Biochemist: How does a small helical binder grip a site made largely of loops, where greasy side chains lie among charges and backbone groups that water can readily satisfy?

The target is a Trm112 family protein from Bacteroidota: MRYETIEKLCCPFDKADLNLRAITVAEKNVIEGLLICQKCNRVYIIVSGIPIMNPDEYRDFKLEQAMMDKWNTYLQEKGEAPLLIMEDIEKCTNELA

The starting minibinder has 92 residues: HKKFSLTDDDMLEMAKNPLHNFEIIMEEVMDNKDKSKDPELAKRILENQAEGSAYALSYIARKGLSKKLVKKFIKLFKKYGLEEFVKIILNN

The two are predicted to dock like this:
Amino acid sequence: MRYETIEKLCCPFDKADLNLRAITVAEKNVIEGLLICQKCNRVYIIVSGIPIMNPDEYRDFKLEQAMMDKWNTYLQEKGEAPLLIMEDIEKCTNELA
Amino acid sequence: HKKFSLTDDDMLEMAKNPLHNFEIIMEEVMDNKDKSKDPELAKRILENQAEGSAYALSYIARKGLSKKLVKKFIKLFKKYGLEEFVKIILNN
Repeated sequence: MRYETIEKLCCPFDKADLNLRAITVAEKNVIEGLLICQKCNRVYIIVSGIPIMNPDEYRDFKLEQAMMDKWNTYLQEKGEAPLLIMEDIEKCTNELA
Repeated sequence: HKKFSLTDDDMLEMAKNPLHNFEIIMEEVMDNKDKSKDPELAKRILENQAEGSAYALSYIARKGLSKKLVKKFIKLFKKYGLEEFVKIILNN
């Protein structure tokens, strides 16, 4: 997905702006990356050039967990602290409880 | 905090957030031919988001919050070959 298109997206929970952290970029398209809500800090992933922007009650966390495991391995290999997306998902779920 | 005492406009705005993003994503992927290294994964991701969007539209349709928005997205689902998710909108 192009950077210009990503800028049009908003947090599905609160409409706040999102911070992009691109991990894999090809031809000025973000293929893999993170979108982090500036207000609530919810994390949304970009996989195969597609952001997963469902609200929590409609998210397929099993699908996202599989992608997160691949990503955490990649970030660890680059010496970056993993954003443990599973922890963020649990945090969002606990906030709803 | 009185989240459960939202107005009809507030409920519509909450449902519109994921639909806004889904429309942008579908248009970019489908109309701009964004290339994926894994088209089967991309298809699975799009279908999962289409399903989530269809449940949100079912809520909007059931509550009568916006007939215009429901009609718009039924057209989009048909345009992009996601017609099987339209029955989620109409049967709920």

Structural biologist: It has to replace that water with partners of suitable shape and chemistry. All the structures and binding effects here are computed, not measured.

Biochemist: The first round changes binder Arg44 to Val and Gly52 to Glu, both in helix 2. What happens?

Structural biologist: Arg44 grazes target Leu63, and Gly52 grazes target Tyr58. The variant scores about level with the start, which remains the working design. Val44 has no lasting contact, while Glu52 hydrogen-bonds to target Asn54 and rests against Tyr58. Binder Gln49 and Tyr55 lose contacts, perhaps cancelling that gain.

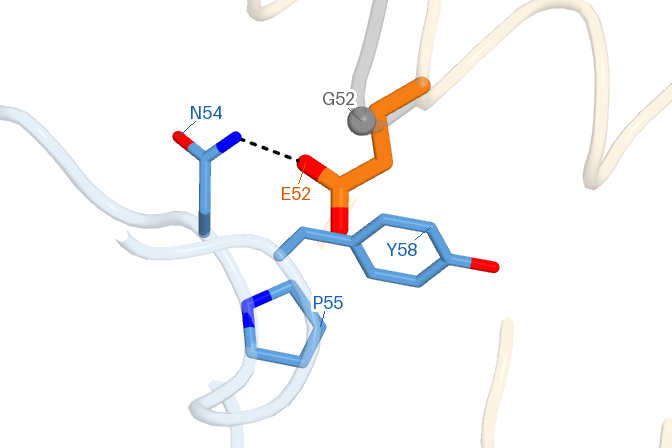
Gly52 to Glu near target Asn54, Pro55 and Tyr58, with the old residue gray, the new orange and the target's blue. Only one of the repeated predictions is pictured each time, with dashes for its possible hydrogen bonds; the text counts only contacts that most of the models share.

Biochemist: What about Asn21 to Val, Ile24 to Glu and Asn48 to Gln?

Structural biologist: In helix 1, Asn21 hydrogen-bonds to the target's Cys10 backbone and touches its Leu9 and Met53, while Ile24 lies against its Lys8 and Leu9. Asn48, in helix 2, skims target Asn54. Predicted affinity decreases. The variant cannot be placed reliably, so losing a backbone bond and a nonpolar contact is only a possible cause.

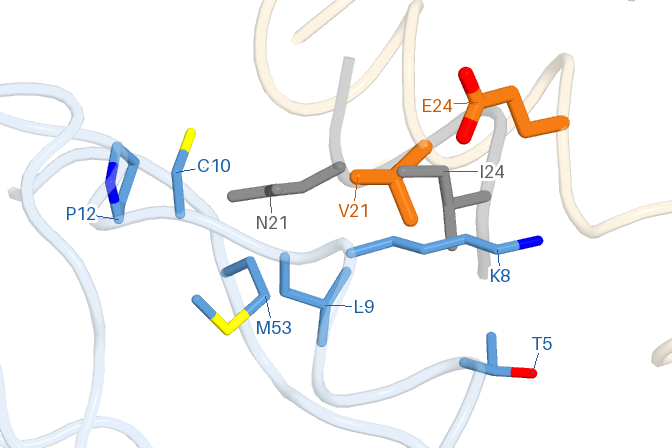
Asn21 to Val and Ile24 to Glu, overlaid on the earlier pose near target Lys8, Leu9, Cys10 and Met53.

Biochemist: And His1 to Gly with Glu28 to Asp?

Structural biologist: Terminal His1 has no stable partner. Glu28, in helix 1, touches target Met1, hydrogen-bonds to Thr5, and engages both the charge and backbone of Arg2. This pair scores above the start and becomes the working design. Gly1 stays free, and Asp28 keeps everything except the backbone bond. The shorter acid may fit more comfortably, though its effect isn't isolated.

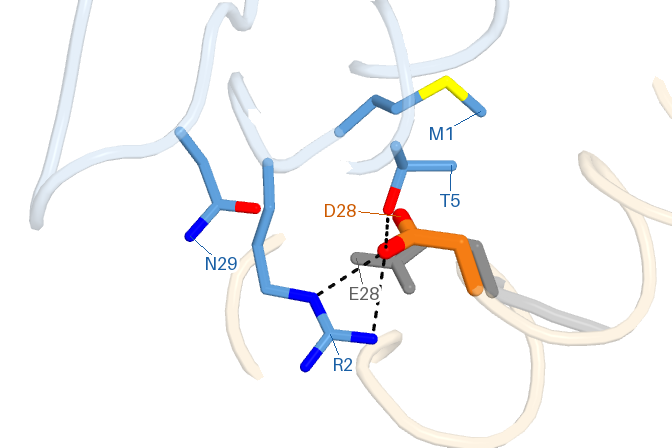
Glu28 to Asp beside target Met1, Arg2 and Thr5.

Biochemist: How do Asn21 to Thr, Lys33 to Ile and Ser36 to Glu fare?

Structural biologist: Asn21 holds the target's Cys10 backbone, Lys33 in helix 1 is unengaged, and loop residue Ser36 brushes target Ser48. The variant scores below the working design. The binder shifts, with Ile33 reaching target Ile50 and Glu36 bonding to Ser48, but Thr21 retains only target Met53. The missing backbone bond may outweigh the additions.

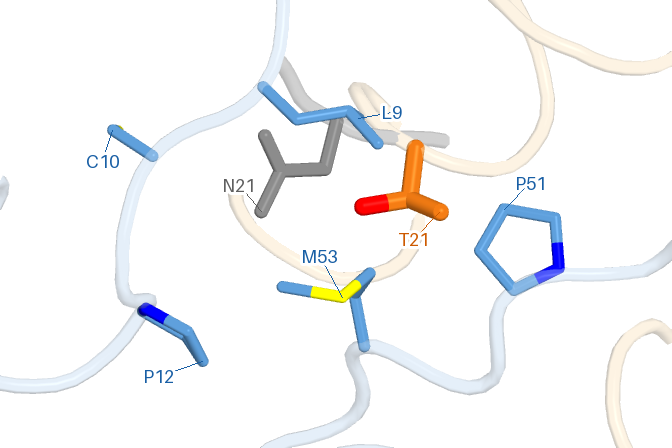
Asn21 to Thr among target Leu9, Cys10 and Met53.

Biochemist: What follows from Asp28 to Ala with Lys35 to Tyr?

Structural biologist: Asp28 forms a salt bridge with target Arg2. Lys35, ending helix 1, forms another with target Glu27 and touches Asn29. Predicted affinity decreases sharply, and no trustworthy pose emerges. Removing both charge pairs plausibly loosens this end of the helix, but their shares can't be separated.

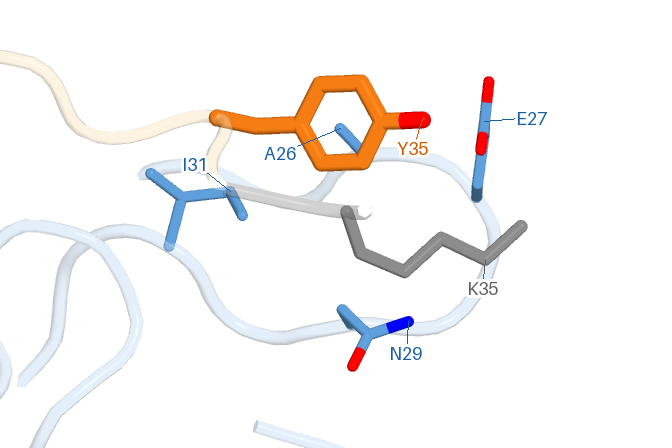
Lys35 to Tyr, overlaid on the earlier pose near target Glu27 and Asn29.

Biochemist: And Ser36 to Arg alone?

Structural biologist: The serine just reaches target Ser48. Predicted affinity is essentially unchanged, so Ser36 stays. Arginine only skims target Ser48, Gly49 and Ile50, apparently gaining little from its length.

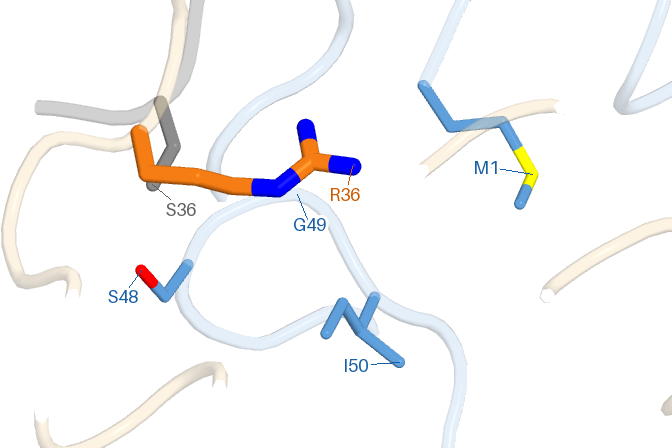
Ser36 to Arg near target Ser48, Gly49 and Ile50.

Biochemist: What does Pro18 to His do in helix 1?

Structural biologist: Pro18 sits against target Pro12 and Pro55. Predicted affinity increases, and His18 is carried forward. It keeps both contacts, adds target Asn54 and hydrogen-bonds to the Met53 backbone. Binder Met14 also settles against target Phe13, although binder Glu13 loses its salt bridge to target Lys15. The benefit could come from the new contacts or from lifting proline's constraint on the helix.

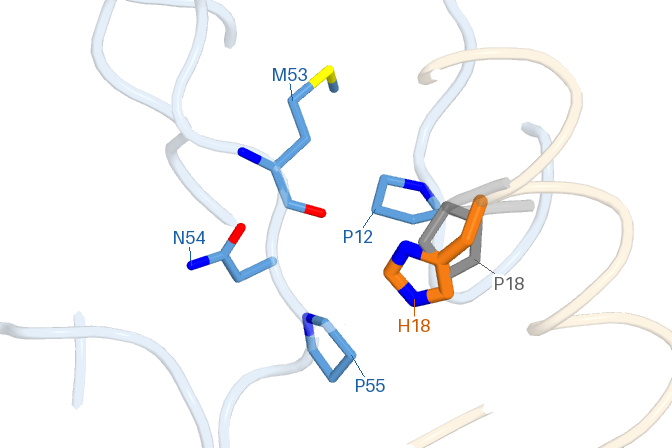
Pro18 to His among target Pro12, Met53, Asn54 and Pro55.

Biochemist: Next come Lys3 to Met, Asn17 to Ile and Asn32 to His. How do they compare?

Structural biologist: Lys3, in the opening loop, grazes target Ala97. In helix 1, Asn17 bonds to the target's Pro12 backbone and touches its Cys10 and Lys15, while Asn32 bonds to target Asn29. The combination scores below the working design. Ile17 still touches target Pro12 and Lys15 but cannot supply the hydrogen bond, Met3 is unengaged, and His32 merely brushes target Arg2. Lost polar contacts are a likely cost.

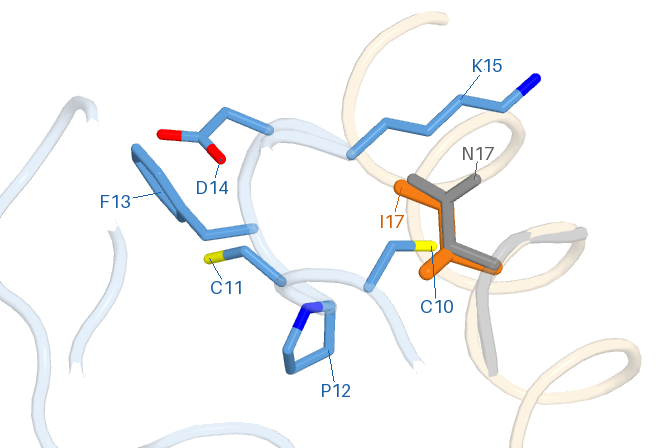
Asn17 to Ile beside target Cys10, Pro12 and Lys15.

Biochemist: What about His18 to Ile?

Structural biologist: His18 spans target Pro12, Asn54 and Pro55 and bonds to the Met53 backbone. The two score about the same, and histidine stays. Ile18 touches only target Pro55, while binder Leu6 takes over target Phe13 and binder Met14 moves to Pro55. So the histidine's bond looks dispensable: either repacking compensates, or replacing proline is what matters.

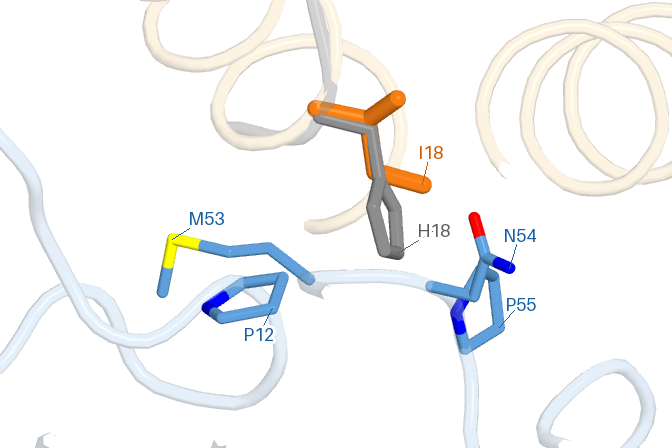
His18 to Ile near target Pro12, Met53 and Pro55.

Biochemist: And Asn17 to Ile with Ala42 to Ser?

Structural biologist: Asn17 holds the target's Pro12 backbone, and Ala42, in helix 2, lightly meets its Ser48 and Ile50. Predicted affinity decreases. Ser42 gains a hydrogen bond to target Ser48, but Ile17 again loses the backbone bond and target Cys10. Two setbacks sharing Ile17 suggest that asparagine matters, though neither isolates it.

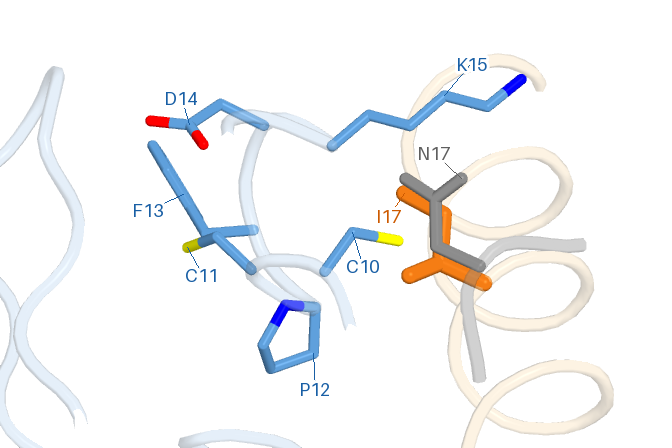
Asn17 to Ile with target Cys10, Pro12, Phe13 and Lys15.

Biochemist: What happens with Asn21 to Phe alone?

Structural biologist: Asn21 nestles among target Leu9, Cys10 and Met53, bonding to the Cys10 backbone. Phenylalanine scores far below it. The ring touches all of those plus target Pro12, but the bond disappears, and binder His20 and Ile24 let go of target Lys8. Together with the valine and threonine variants, this suggests a need for a compact polar group that can reach the backbone.

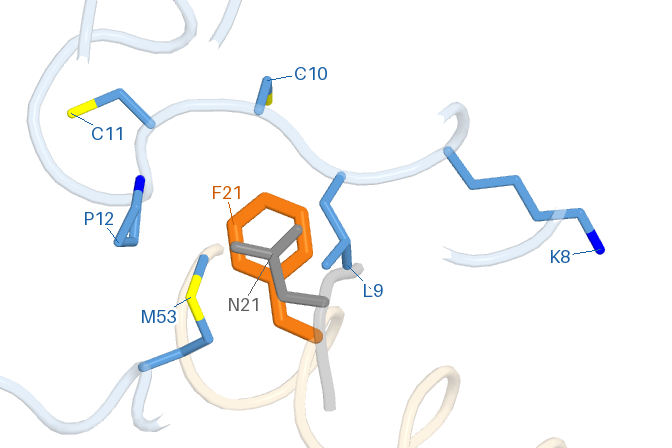
Asn21 to Phe among target Lys8, Leu9, Cys10, Pro12 and Met53.

Biochemist: And Met14 to His, in helix 1?

Structural biologist: Met14 leans on target Phe13. Predicted affinity hardly moves, so methionine remains. His14 keeps that contact and bonds to the Phe13 backbone, perhaps just repaying the cost of shedding water.

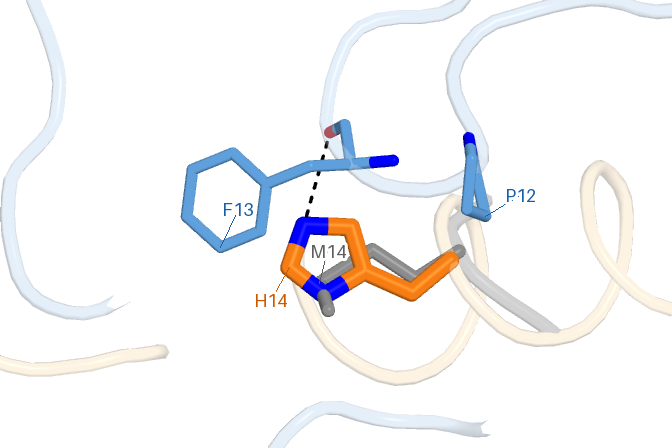
Met14 to His beside target Pro12 and Phe13.

Biochemist: How about binder Val29 to Phe?

Structural biologist: Val29, in helix 1, touches target Ile50. The substitution scores above the working design and is kept. Phe29 meets the same isoleucine, probably covering it more fully. In helix 2, binder Leu41 gains contact with target Ser48, and binder Ala56 with target Pro55.

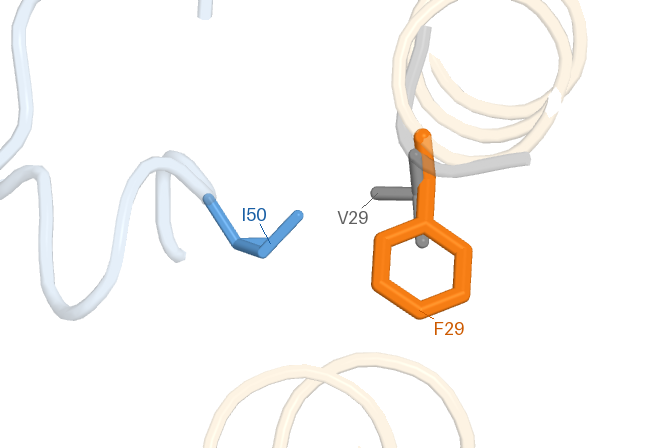
Val29 to Phe beside target Ile50.

Biochemist: What of Asp34 to Lys with Leu46 to Lys?

Structural biologist: Asp34, in helix 1, has no regular partner in this design, while Leu46, in helix 2, rests on target Ile50. Predicted affinity decreases. Neither lysine engages the target, and binder Asp28 loses its polar links to target Arg2 and Thr5. Giving up nonpolar contact at position 46 may be the cause.

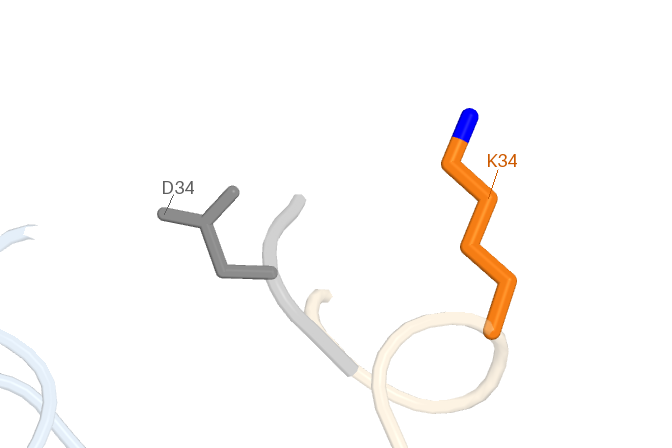
Asp34 to Lys, with the old binder overlaid on the new pose and no target residue close enough to draw.

Biochemist: And Leu46 to Arg by itself?

Structural biologist: Here too the leucine starts against target Ile50. Arginine scores below it. Arg46 finds no lasting contact, and the same Asp28 links vanish. A charged side chain seems poorly suited to this greasy spot, with effects that spread to helix 1.

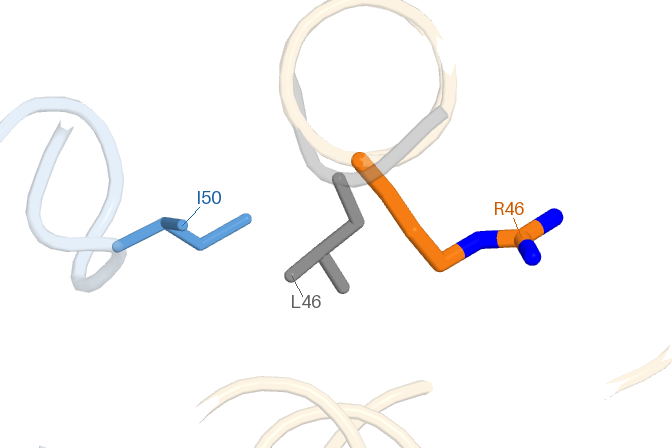
Leu46 to Arg near target Ile50.

Biochemist: What does Met14 to Val give?

Structural biologist: Methionine lies against target Phe13. With valine, predicted affinity decreases. Val14 only grazes target Pro12 and Phe13, and binder Gln49 and Ala56 lose contacts. Since histidine is tolerated, valine probably lacks the reach.

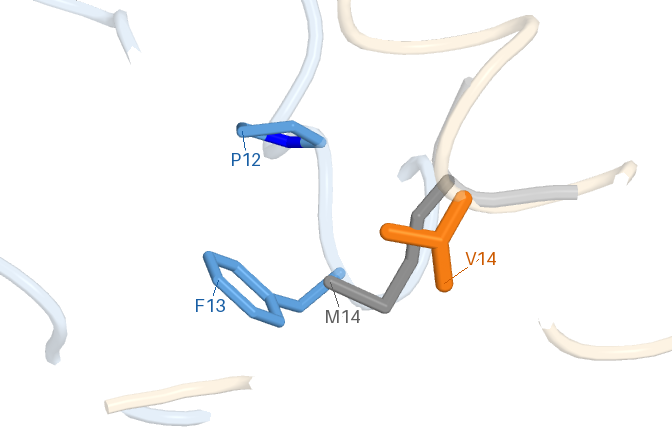
Met14 to Val near target Pro12 and Phe13.

Biochemist: How do Ser36 to Asn, Leu46 to Val and Ser53 to Leu do together?

Structural biologist: Ser36 is now unengaged, Leu46 touches target Ile50, and Ser53, in helix 2, skims target Pro55. Predicted affinity increases, and all three enter the working design. Asn36 bonds to the backbone and side chain of target Ser48, Val46 keeps Ile50, and Leu53 rests on Pro55. These additions may outweigh losses in helix 1, including Asp28's salt bridge, but no single substitution can take the credit.

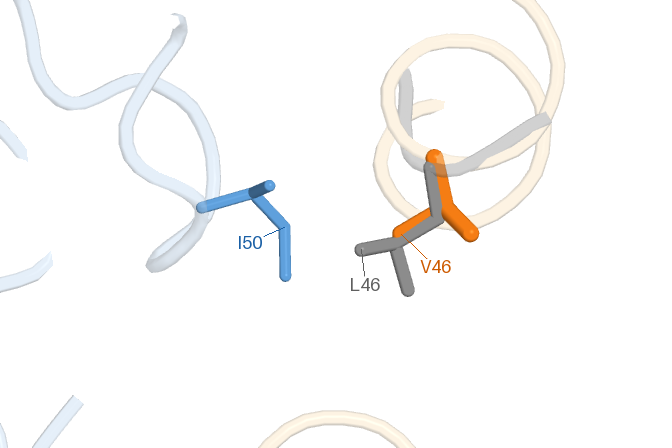
Leu46 to Val beside target Ile50.

Biochemist: And Met14 to Gln with Tyr55 to Asn?

Structural biologist: Met14 touches target Phe13, and Tyr55, in helix 2, touches target Tyr58. The pair scores about level and isn't adopted. Both contacts persist, and Gln14 adds a bond to the Phe13 backbone. As with histidine, reaching that residue appears sufficient.

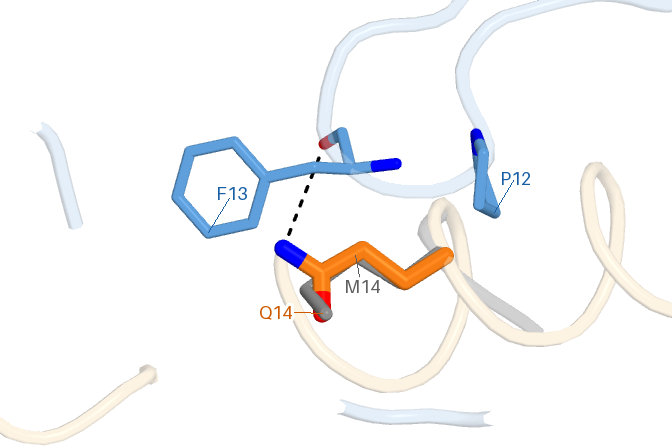
Met14 to Gln beside target Pro12 and Phe13.

Biochemist: Which design ranks highest overall?

Structural biologist: The one carrying Gly1, His18, Asp28, Phe29, Asn36, Val46 and Leu53. It scores far above the start, and its interface is confidently predicted.

Its sequence is: GKKFSLTDDDMLEMAKNHLHNFEIIMEDFMDNKDKNKDPELAKRIVENQAEGLAYALSYIARKGLSKKLVKKFIKLFKKYGLEEFVKIILNN

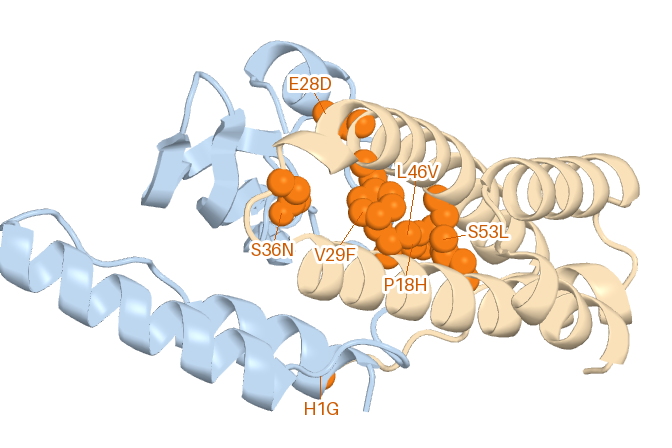
The whole final complex, with the target pale blue, the binder pale orange and side chains that differ from the start as orange spheres.

Biochemist: So what does this target want from a binder?

Structural biologist: The predictions favor hydrogen bonds to its loop backbone, flanked by nonpolar contacts. In helix 1, that means Asn21 for target Cys10 and probably Asn17 for target Pro12. They favor histidine or isoleucine over proline at binder position 18, enough length at 14 to reach target Phe13, and tentatively a short acid at 28.

Around target Ile50, they favor phenylalanine at binder position 29 and leucine or valine at 46. Asn36 at target Ser48 and Leu53 at target Pro55 are supported only as part of a group. Binder Ile24, Ile25 and Ile45 add nonpolar contact, and His20 and Gln49 add backbone bonds, though none is varied alone.

The predictions disfavor a positive charge at 46, valine at 14, removing the charges at 28 and 35 together, and especially a bulky ring at 21. An extra hydrogen bond does not by itself ensure higher predicted affinity, so each substitution needs weighing against what the rest of the interface loses.